Researcher: Which surface of the target, an IS200/IS605 family transposase from Ktedonobacter, does this nanobody cover?

Target sequence: MDYQSKSHAKFLILSHLIFVCKYRKKLLIHYGNETKGIFEGIAANSDFSFETLEVDQDHIHCLVQSEPRISPLAIVRKLKQESTVQLWKKHEKDLKRYFW

Starting nanobody: QVKLQQSGGGLVQPGGSLRLSCAASESFFFIGAMGWYRQAPGNQRELVATIRFGFDTEYADSVKGRFTISRDNAKNTVYLQMNNLEPGDTAVYYCNLKEIWSIDPESEYWGQGTQVTVSS

In silico complex, binder last:
Amino acid sequence: MDYQSKSHAKFLILSHLIFVCKYRKKLLIHYGNETKGIFEGIAANSDFSFETLEVDQDHIHCLVQSEPRISPLAIVRKLKQESTVQLWKKHEKDLKRYFW
Amino acid sequence: QVKLQQSGGGLVQPGGSLRLSCAASESFFFIGAMGWYRQAPGNQRELVATIRFGFDTEYADSVKGRFTISRDNAKNTVYLQMNNLEPGDTAVYYCNLKEIWSIDPESEYWGQGTQVTVSS
């Protein structure tokens, strides 16, 4: 490790986040693997990473690693926002059936 | 948890205009879809207008050309501009948020309701 920053301790925290598909379990049955890949892609360009990321029929379970200055709420917001945009772009017709 | 706070509404003469507002307590919950519903006494709630984040709007036939839904993402607020109001538009108007993911599966995302009354 490069010691040039010197006066600050660096450590990581783990946050356990659970996301629920609010209206229909069918979204995770059909889009579970894609959603997992979307979450992984978001983390790759972010200031957090996944220790674990698992998709059940009605939940997404995450153990997220970050520096303590990164709010768990900010991580939740980013994951929800970017995944929703990506899913709507690709699956608008299907999502309209569940969300209007 | 997301809370939706409504404002606007009131009493207006036929042909008049009103603008309803629906402000969300958290900035990221407008990335799904927002809708306005209305309910007159004794009737079921009916969908009036929808807006999806960054995509499109849809309107009930009864309000096309008179109502406009819009959003201001910086303020986490959705608006319903209602022009050329008719007595048949009298109702309680509710905003509703639908999103794919929630960390609170038991919460409902409805505004508290705003009365609109159109009468001479």
């Amino acid at each position: 490790m490069d010691y040039q920053s010197k006066s600050h301790a660096k450590f990581l925290i783990l946050s356990h986040l659970i996301f629920v598909c609010k209206y229909r379990k069918k979204l995770l049955i059909h889009y579970g693997n894609e959603t997992k890949g979307i979450f992984e892609g978001i983390a790759a360009n972010s200031d957090f990473s996944f220790e674990t990321l698992e998709v059940d029929q009605d939940h997404i379970h995450c153990l997220v690693q970050s520096e303590p200055r990164i709010s768990p709420l900010a991580i939740v917001r980013k994951l929800k926002q970017e995944s929703t945009v990506q899913l709507w772009k690709k699956h608008e017709k299907d999502l309209k059936r569940y969300f209007w | 948890q997301v809370k939706l706070q409504q404002s606007g509404g009131g009493l207006v003469q036929p042909g008049g205009s009103l603008r309803l507002s629906c402000a969300a307590s958290e900035s990221f919950f407008f990335i799904g879809a927002m809708g306005w519903y209305r309910q007159a006494p004794g009737n079921q709630r009916e969908l009036v207008a929808t807006i999806r984040f960054g995509f499109d709007t849809e309107y009930a036939d009864s309000v096309k050309g008179r109502f406009t839904i819009s959003r201001d993402n910086a303020k986490n607020t959705v608006y319903l501009q209602m022009n050329n109001l008719e007595p048949g538009d009298t109702a309680v108007y509710y905003c509703n948020l639908k999103e794919i993911w929630s960390i609170d599966p038991e919460s409902e995302y409805w505004g508290q309701g705003t009365q609109v009354t159109v009468s001479s």

Modeller: It covers several helices, a strand around Val20 and the end of the chain at Trp100, a largely hydrophobic surface with charged residues around it. Numbering runs sequentially along each chain, with no antibody scheme. All structures and effects on binding here are computational predictions, not measurements.

Researcher: The first step changes the binder's Ile31 to Leu and Glu99 to Asp. What happens?

Modeller: The predicted effect is negative. Ile31 in CDR1 rests on the target's Lys80 and Gln81, and Glu99 in CDR3 forms a salt bridge with Lys80. The variant has no reliable pose. The shorter aspartate may struggle to reach the lysine, but either substitution could be responsible.

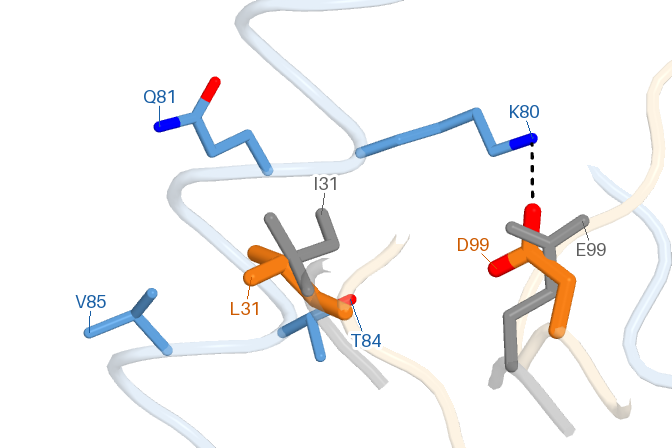
Ile31 to Leu and Glu99 to Asp near target Lys80 and Gln81, with old side chains gray, new ones orange and target residues blue. Dashes in these pictures mark polar contacts in a single prediction; the text counts only contacts that most of the models share.

Researcher: What about Tyr109 to Gln in CDR3?

Modeller: Predicted binding is about the same. Tyrosine only grazes target Lys22 and glutamine finds no lasting partner, so the ring seems dispensable. The starting design stays.

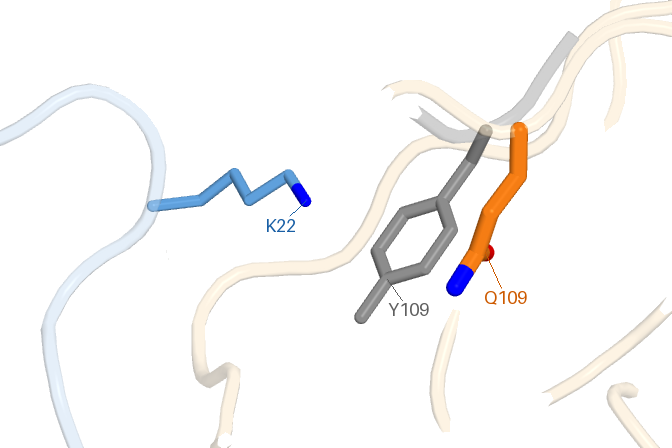
Tyr109 to Gln beside target Lys22.

Researcher: And Trp101 to Glu, in the same loop?

Modeller: It underperforms in silico by a wide margin. Trp101 sits among the target's Phe19, Cys21, Leu28, Thr35, Ile60 and Leu87, and hydrogen-bonds to Lys80 and Ser83. With glutamate, the binder cannot be placed confidently. Emptying a greasy pocket and offering it a charge is probably too costly.

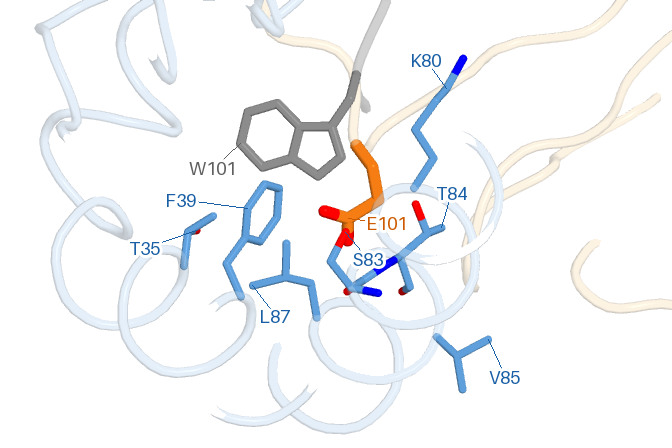
Trp101 to Glu, overlaid on the earlier pose, near target Thr35, Phe39, Ser83 and Leu87.

Researcher: How does Ala33 to Leu in CDR1 fare?

Modeller: The predicted effect is neutral. Alanine touches target Trp100, whereas leucine meets Trp88, and binder Ile100 loses a backbone hydrogen bond to target Lys22. The added bulk seems only to trade contacts, and alanine stays.

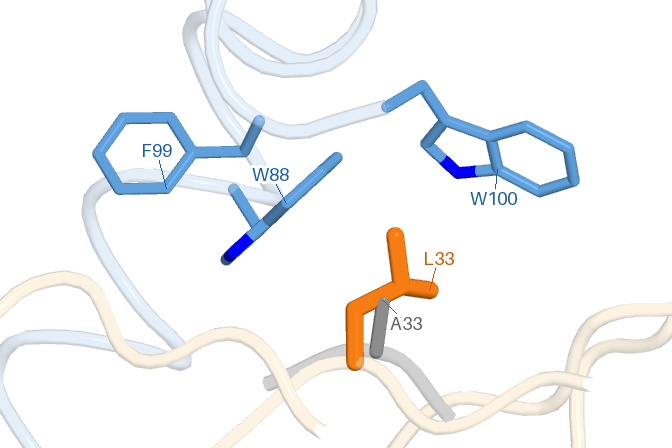
Ala33 to Leu with target Trp88, Phe99 and Trp100.

Researcher: Staying in CDR1, what does Phe28 to Val do?

Modeller: It leaves predicted binding essentially unchanged. The ring just brushes target Arg77, and valine makes no consistent contact, so little seems to be at stake. The substitution is not kept.

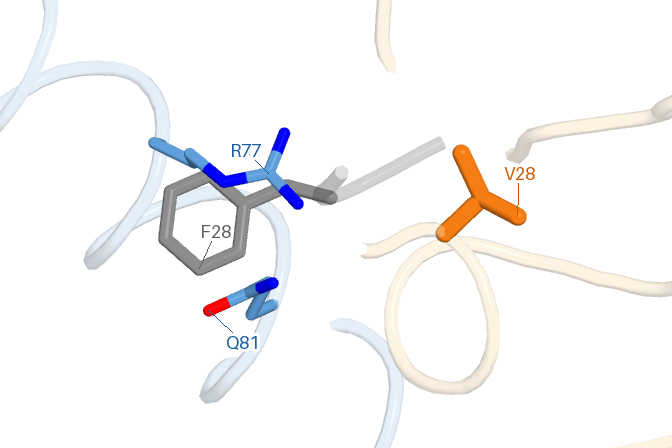
Phe28 to Val near target Arg77 and Gln81.

Researcher: Next come Asp56 to Ile in CDR2 and Ser107 to Arg in CDR3, together.

Modeller: Predicted binding is weaker. Asp56 lies near the like charge of target Glu92, and Ser107's backbone hydrogen-bonds to target Lys22. No dependable pose emerges for the pair. Arginine beside that lysine could cost more than removing the acid saves, but their effects cannot be separated.

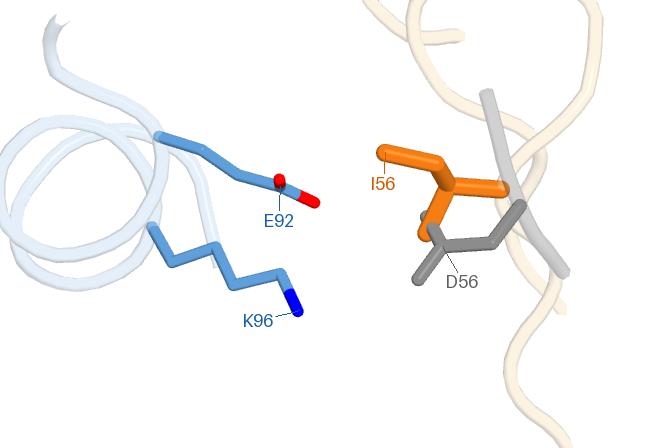
Asp56 to Ile, overlaid on the earlier pose, with target Glu92 and Lys96.

Researcher: What happens with Trp101 to Phe?

Modeller: This outperforms the starting design in silico and becomes the best design so far. Phenylalanine keeps the packing against the target's Phe19, Cys21, Leu28, Thr35, Ile60 and Leu87, while giving up Lys80 and Ser83. Binder Pro105 gains a backbone hydrogen bond to target Lys22, though some other contacts go. Taken with glutamate, this suggests the pocket values a snug nonpolar ring above polar bonds.

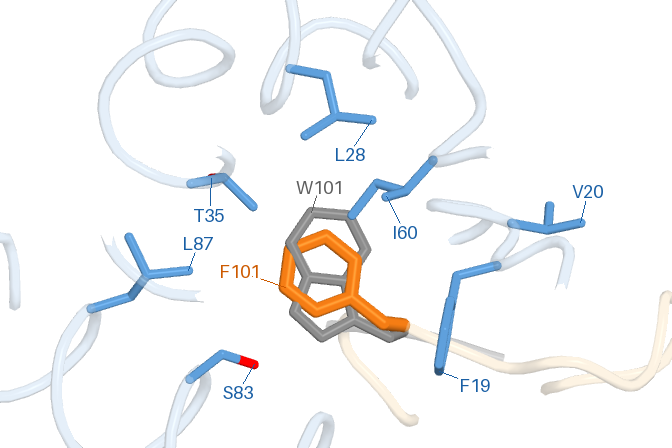
Trp101 to Phe among target Phe19, Leu28, Thr35, Ile60 and Leu87.

Researcher: With Phe101 in place, how about Ile103 to Thr?

Modeller: The predicted effect is neutral, so isoleucine stays. Both side chains lie against the target's Phe19 and Val76. Threonine is also branched at its beta carbon, which may preserve the fit.

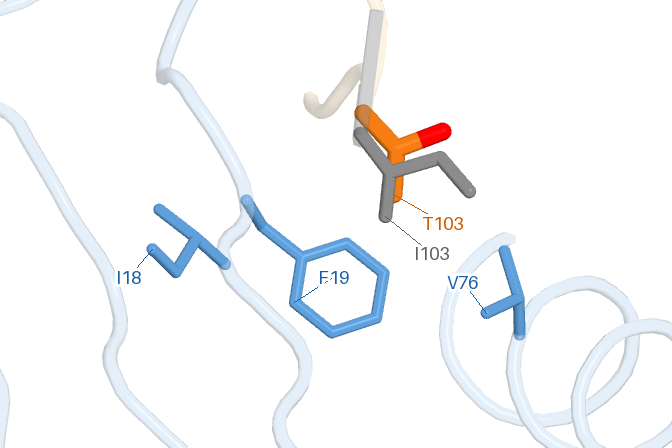
Ile103 to Thr with target Ile18, Phe19 and Val76.

Researcher: And its neighbour, Ser102 to Asn?

Modeller: That underperforms the best design so far in silico. Both residues make the same backbone hydrogen bond with target Val20, so the contacts do not explain the drop.

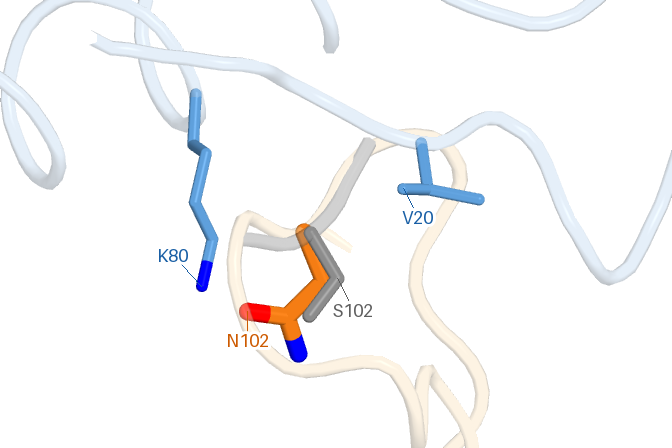
Ser102 to Asn near target Val20 and Lys80.

Researcher: What does Ser107 to Thr do?

Modeller: Predicted binding hardly moves. Serine at this stage only skims target Lys22. Threonine reaches target Tyr23, but binder Lys98 loses its own contact with that ring, perhaps an even exchange. Serine remains.

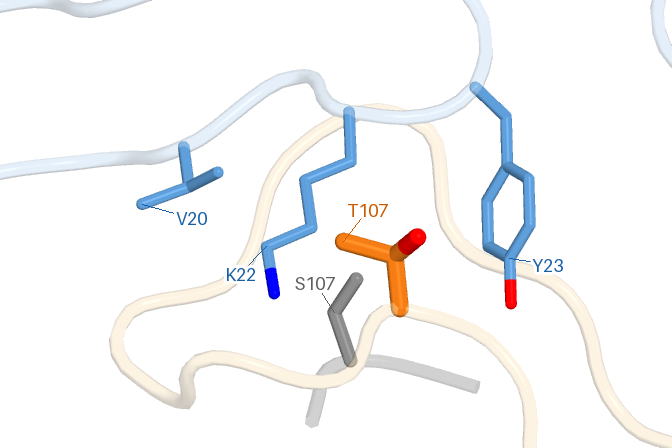
Ser107 to Thr with target Val20, Lys22 and Tyr23.

Researcher: Back in CDR1, how does Phe29 to Leu compare?

Modeller: It performs on a par in silico and is not carried forward. Phenylalanine leans on target Gln81 and leucine does not, which suggests that contact is worth little.

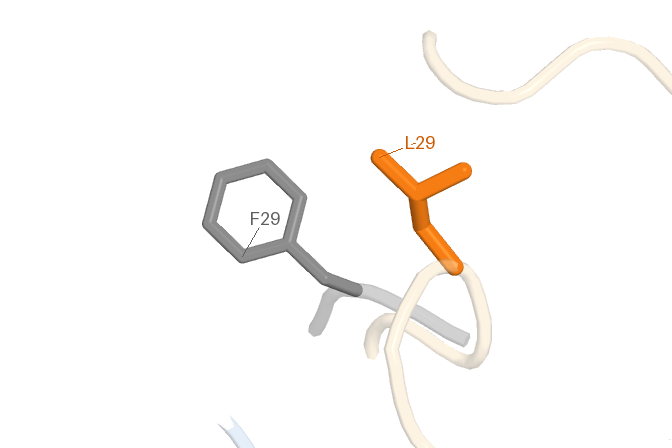
Phe29 to Leu, with the old binder overlaid on the new pose and no target residue close enough to draw.

Researcher: And Phe29 to Trp?

Modeller: The predicted effect is again neutral, and Phe29 stays. Tryptophan also fails to hold target Gln81. With smaller and larger side chains both tolerated, this position looks peripheral.

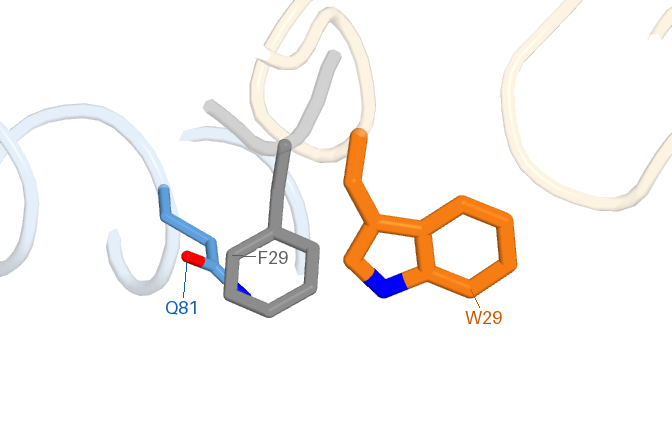
Phe29 to Trp near target Gln81.

Researcher: What about Arg52 to Val in CDR2?

Modeller: Predicted binding is stronger, making this the best design so far. Arginine lies against the target's Trp88 and Lys96 and hydrogen-bonds to the backbone of its Phe99 and Trp100, but brings a positive charge close to Lys96. Valine gives up those bonds, keeps the packing and adds packing on Trp100. Relief from repulsion and a compact nonpolar fit probably account for the gain.

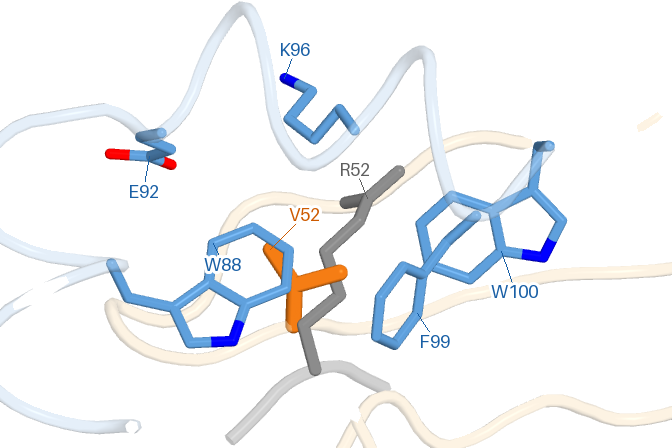
Arg52 to Val among target Trp88, Glu92, Lys96, Phe99 and Trp100.

Researcher: Carrying Val52 forward, how does the binder's Ile100 to Phe fare?

Modeller: Its predicted effect is negative. Both side chains contact the target's Thr84, Trp88, Leu95 and Phe99, but backbone hydrogen bonds from binder positions 100 and 107 to target Lys22 disappear, as does binder Pro105's contact with target Val20. The larger ring may nudge CDR3 out of place.

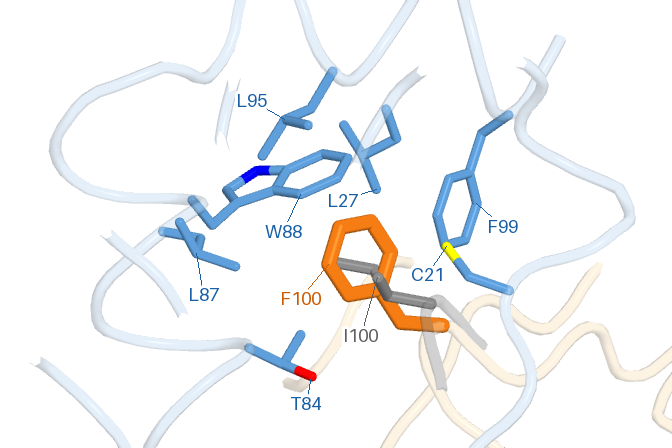
Ile100 to Phe among target Thr84, Trp88, Leu95 and Phe99.

Researcher: What comes of Phe53 to Tyr together with Thr57 to Pro, both in CDR2?

Modeller: The pair outperforms the best design so far in silico and replaces it. Phe53 touches the target's Val85, Trp88 and Lys89, yet tyrosine has no persistent contact, and neither does either residue at 57. Instead, binder Phe55 settles against target Trp88 and Glu92, while binder Asp56 loses both its repulsion with Glu92 and its salt bridge to target Lys96. The loop may be reshaped, perhaps stiffened by proline, but neither substitution can be credited alone.

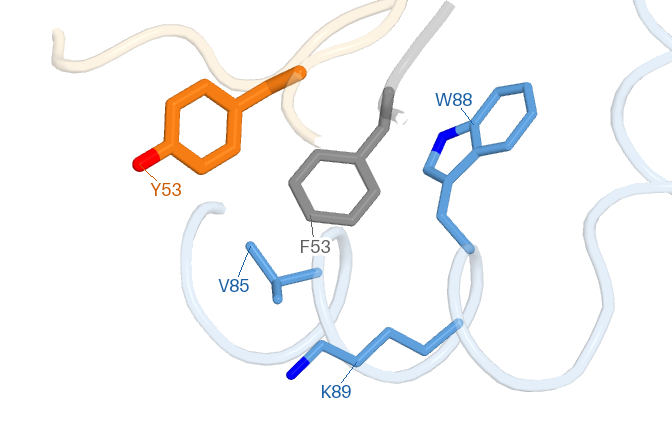
Phe53 to Tyr near target Val85, Trp88 and Lys89.

Researcher: On that design, what about Ile100 to Phe combined with Ser102 to Pro?

Modeller: Predicted binding is much weaker. Binder Ile100 here nestles against the target's Leu27, Thr84, Leu87, Leu95 and Phe99, and Ser102 pairs with the backbone of target Val20. The variant yields no trustworthy pose. Phe100 is already unfavorable alone in the earlier design, and proline, lacking an amide hydrogen, could also disrupt that pairing. Its own share is uncertain.

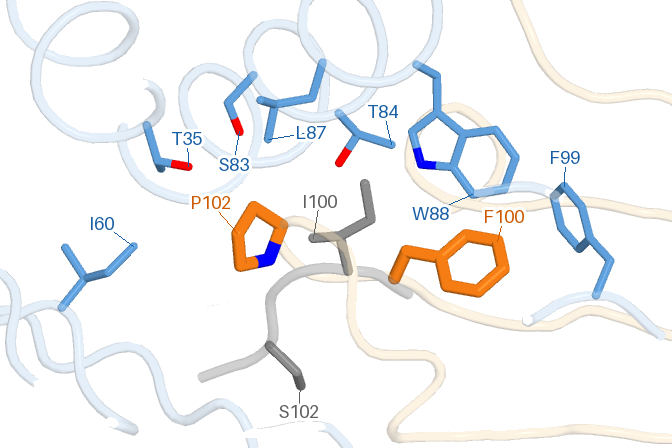
Ile100 to Phe and Ser102 to Pro near target Thr35, Ile60, Thr84, Leu87 and Phe99.

Researcher: Which design is best overall?

Modeller: The one carrying Trp101 to Phe, Arg52 to Val, Phe53 to Tyr and Thr57 to Pro. Its predicted binding is far stronger than the starting design's, and its modelled interface is confident.

Final sequence: QVKLQQSGGGLVQPGGSLRLSCAASESFFFIGAMGWYRQAPGNQRELVATIVYGFDPEYADSVKGRFTISRDNAKNTVYLQMNNLEPGDTAVYYCNLKEIFSIDPESEYWGQGTQVTVSS

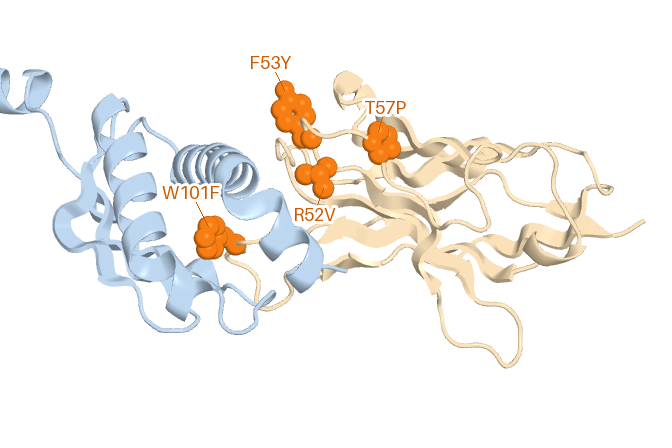
The final complex, with the target pale blue, the binder pale orange and side chains that differ from the start as orange spheres.

Researcher: So what does this target want from a binder?

Modeller: The predictions favor a CDR3 that fills the hydrophobic surface without crowding it. That means phenylalanine at 101 in the pocket lined by target Phe19, Leu28 and Ile60, isoleucine at 100 against target Leu95 and Phe99, and serine at 102 pairing with the backbone of target Val20. Binder Glu99 keeps its salt bridge to target Lys80, though its value is not isolated. In CDR2, they favor a compact nonpolar residue at 52 against the target's Trp88 and Trp100, and the Tyr53 and Pro57 pair, with Phe55 resting on Trp88.

Binder positions 28, 29, 33, 103 and 109 tolerate the substitutions tried, as does 107 with threonine. The predictions argue against an acid at 101, phenylalanine at 100, asparagine and probably proline at 102, and a positive charge at 52 beside target Lys96.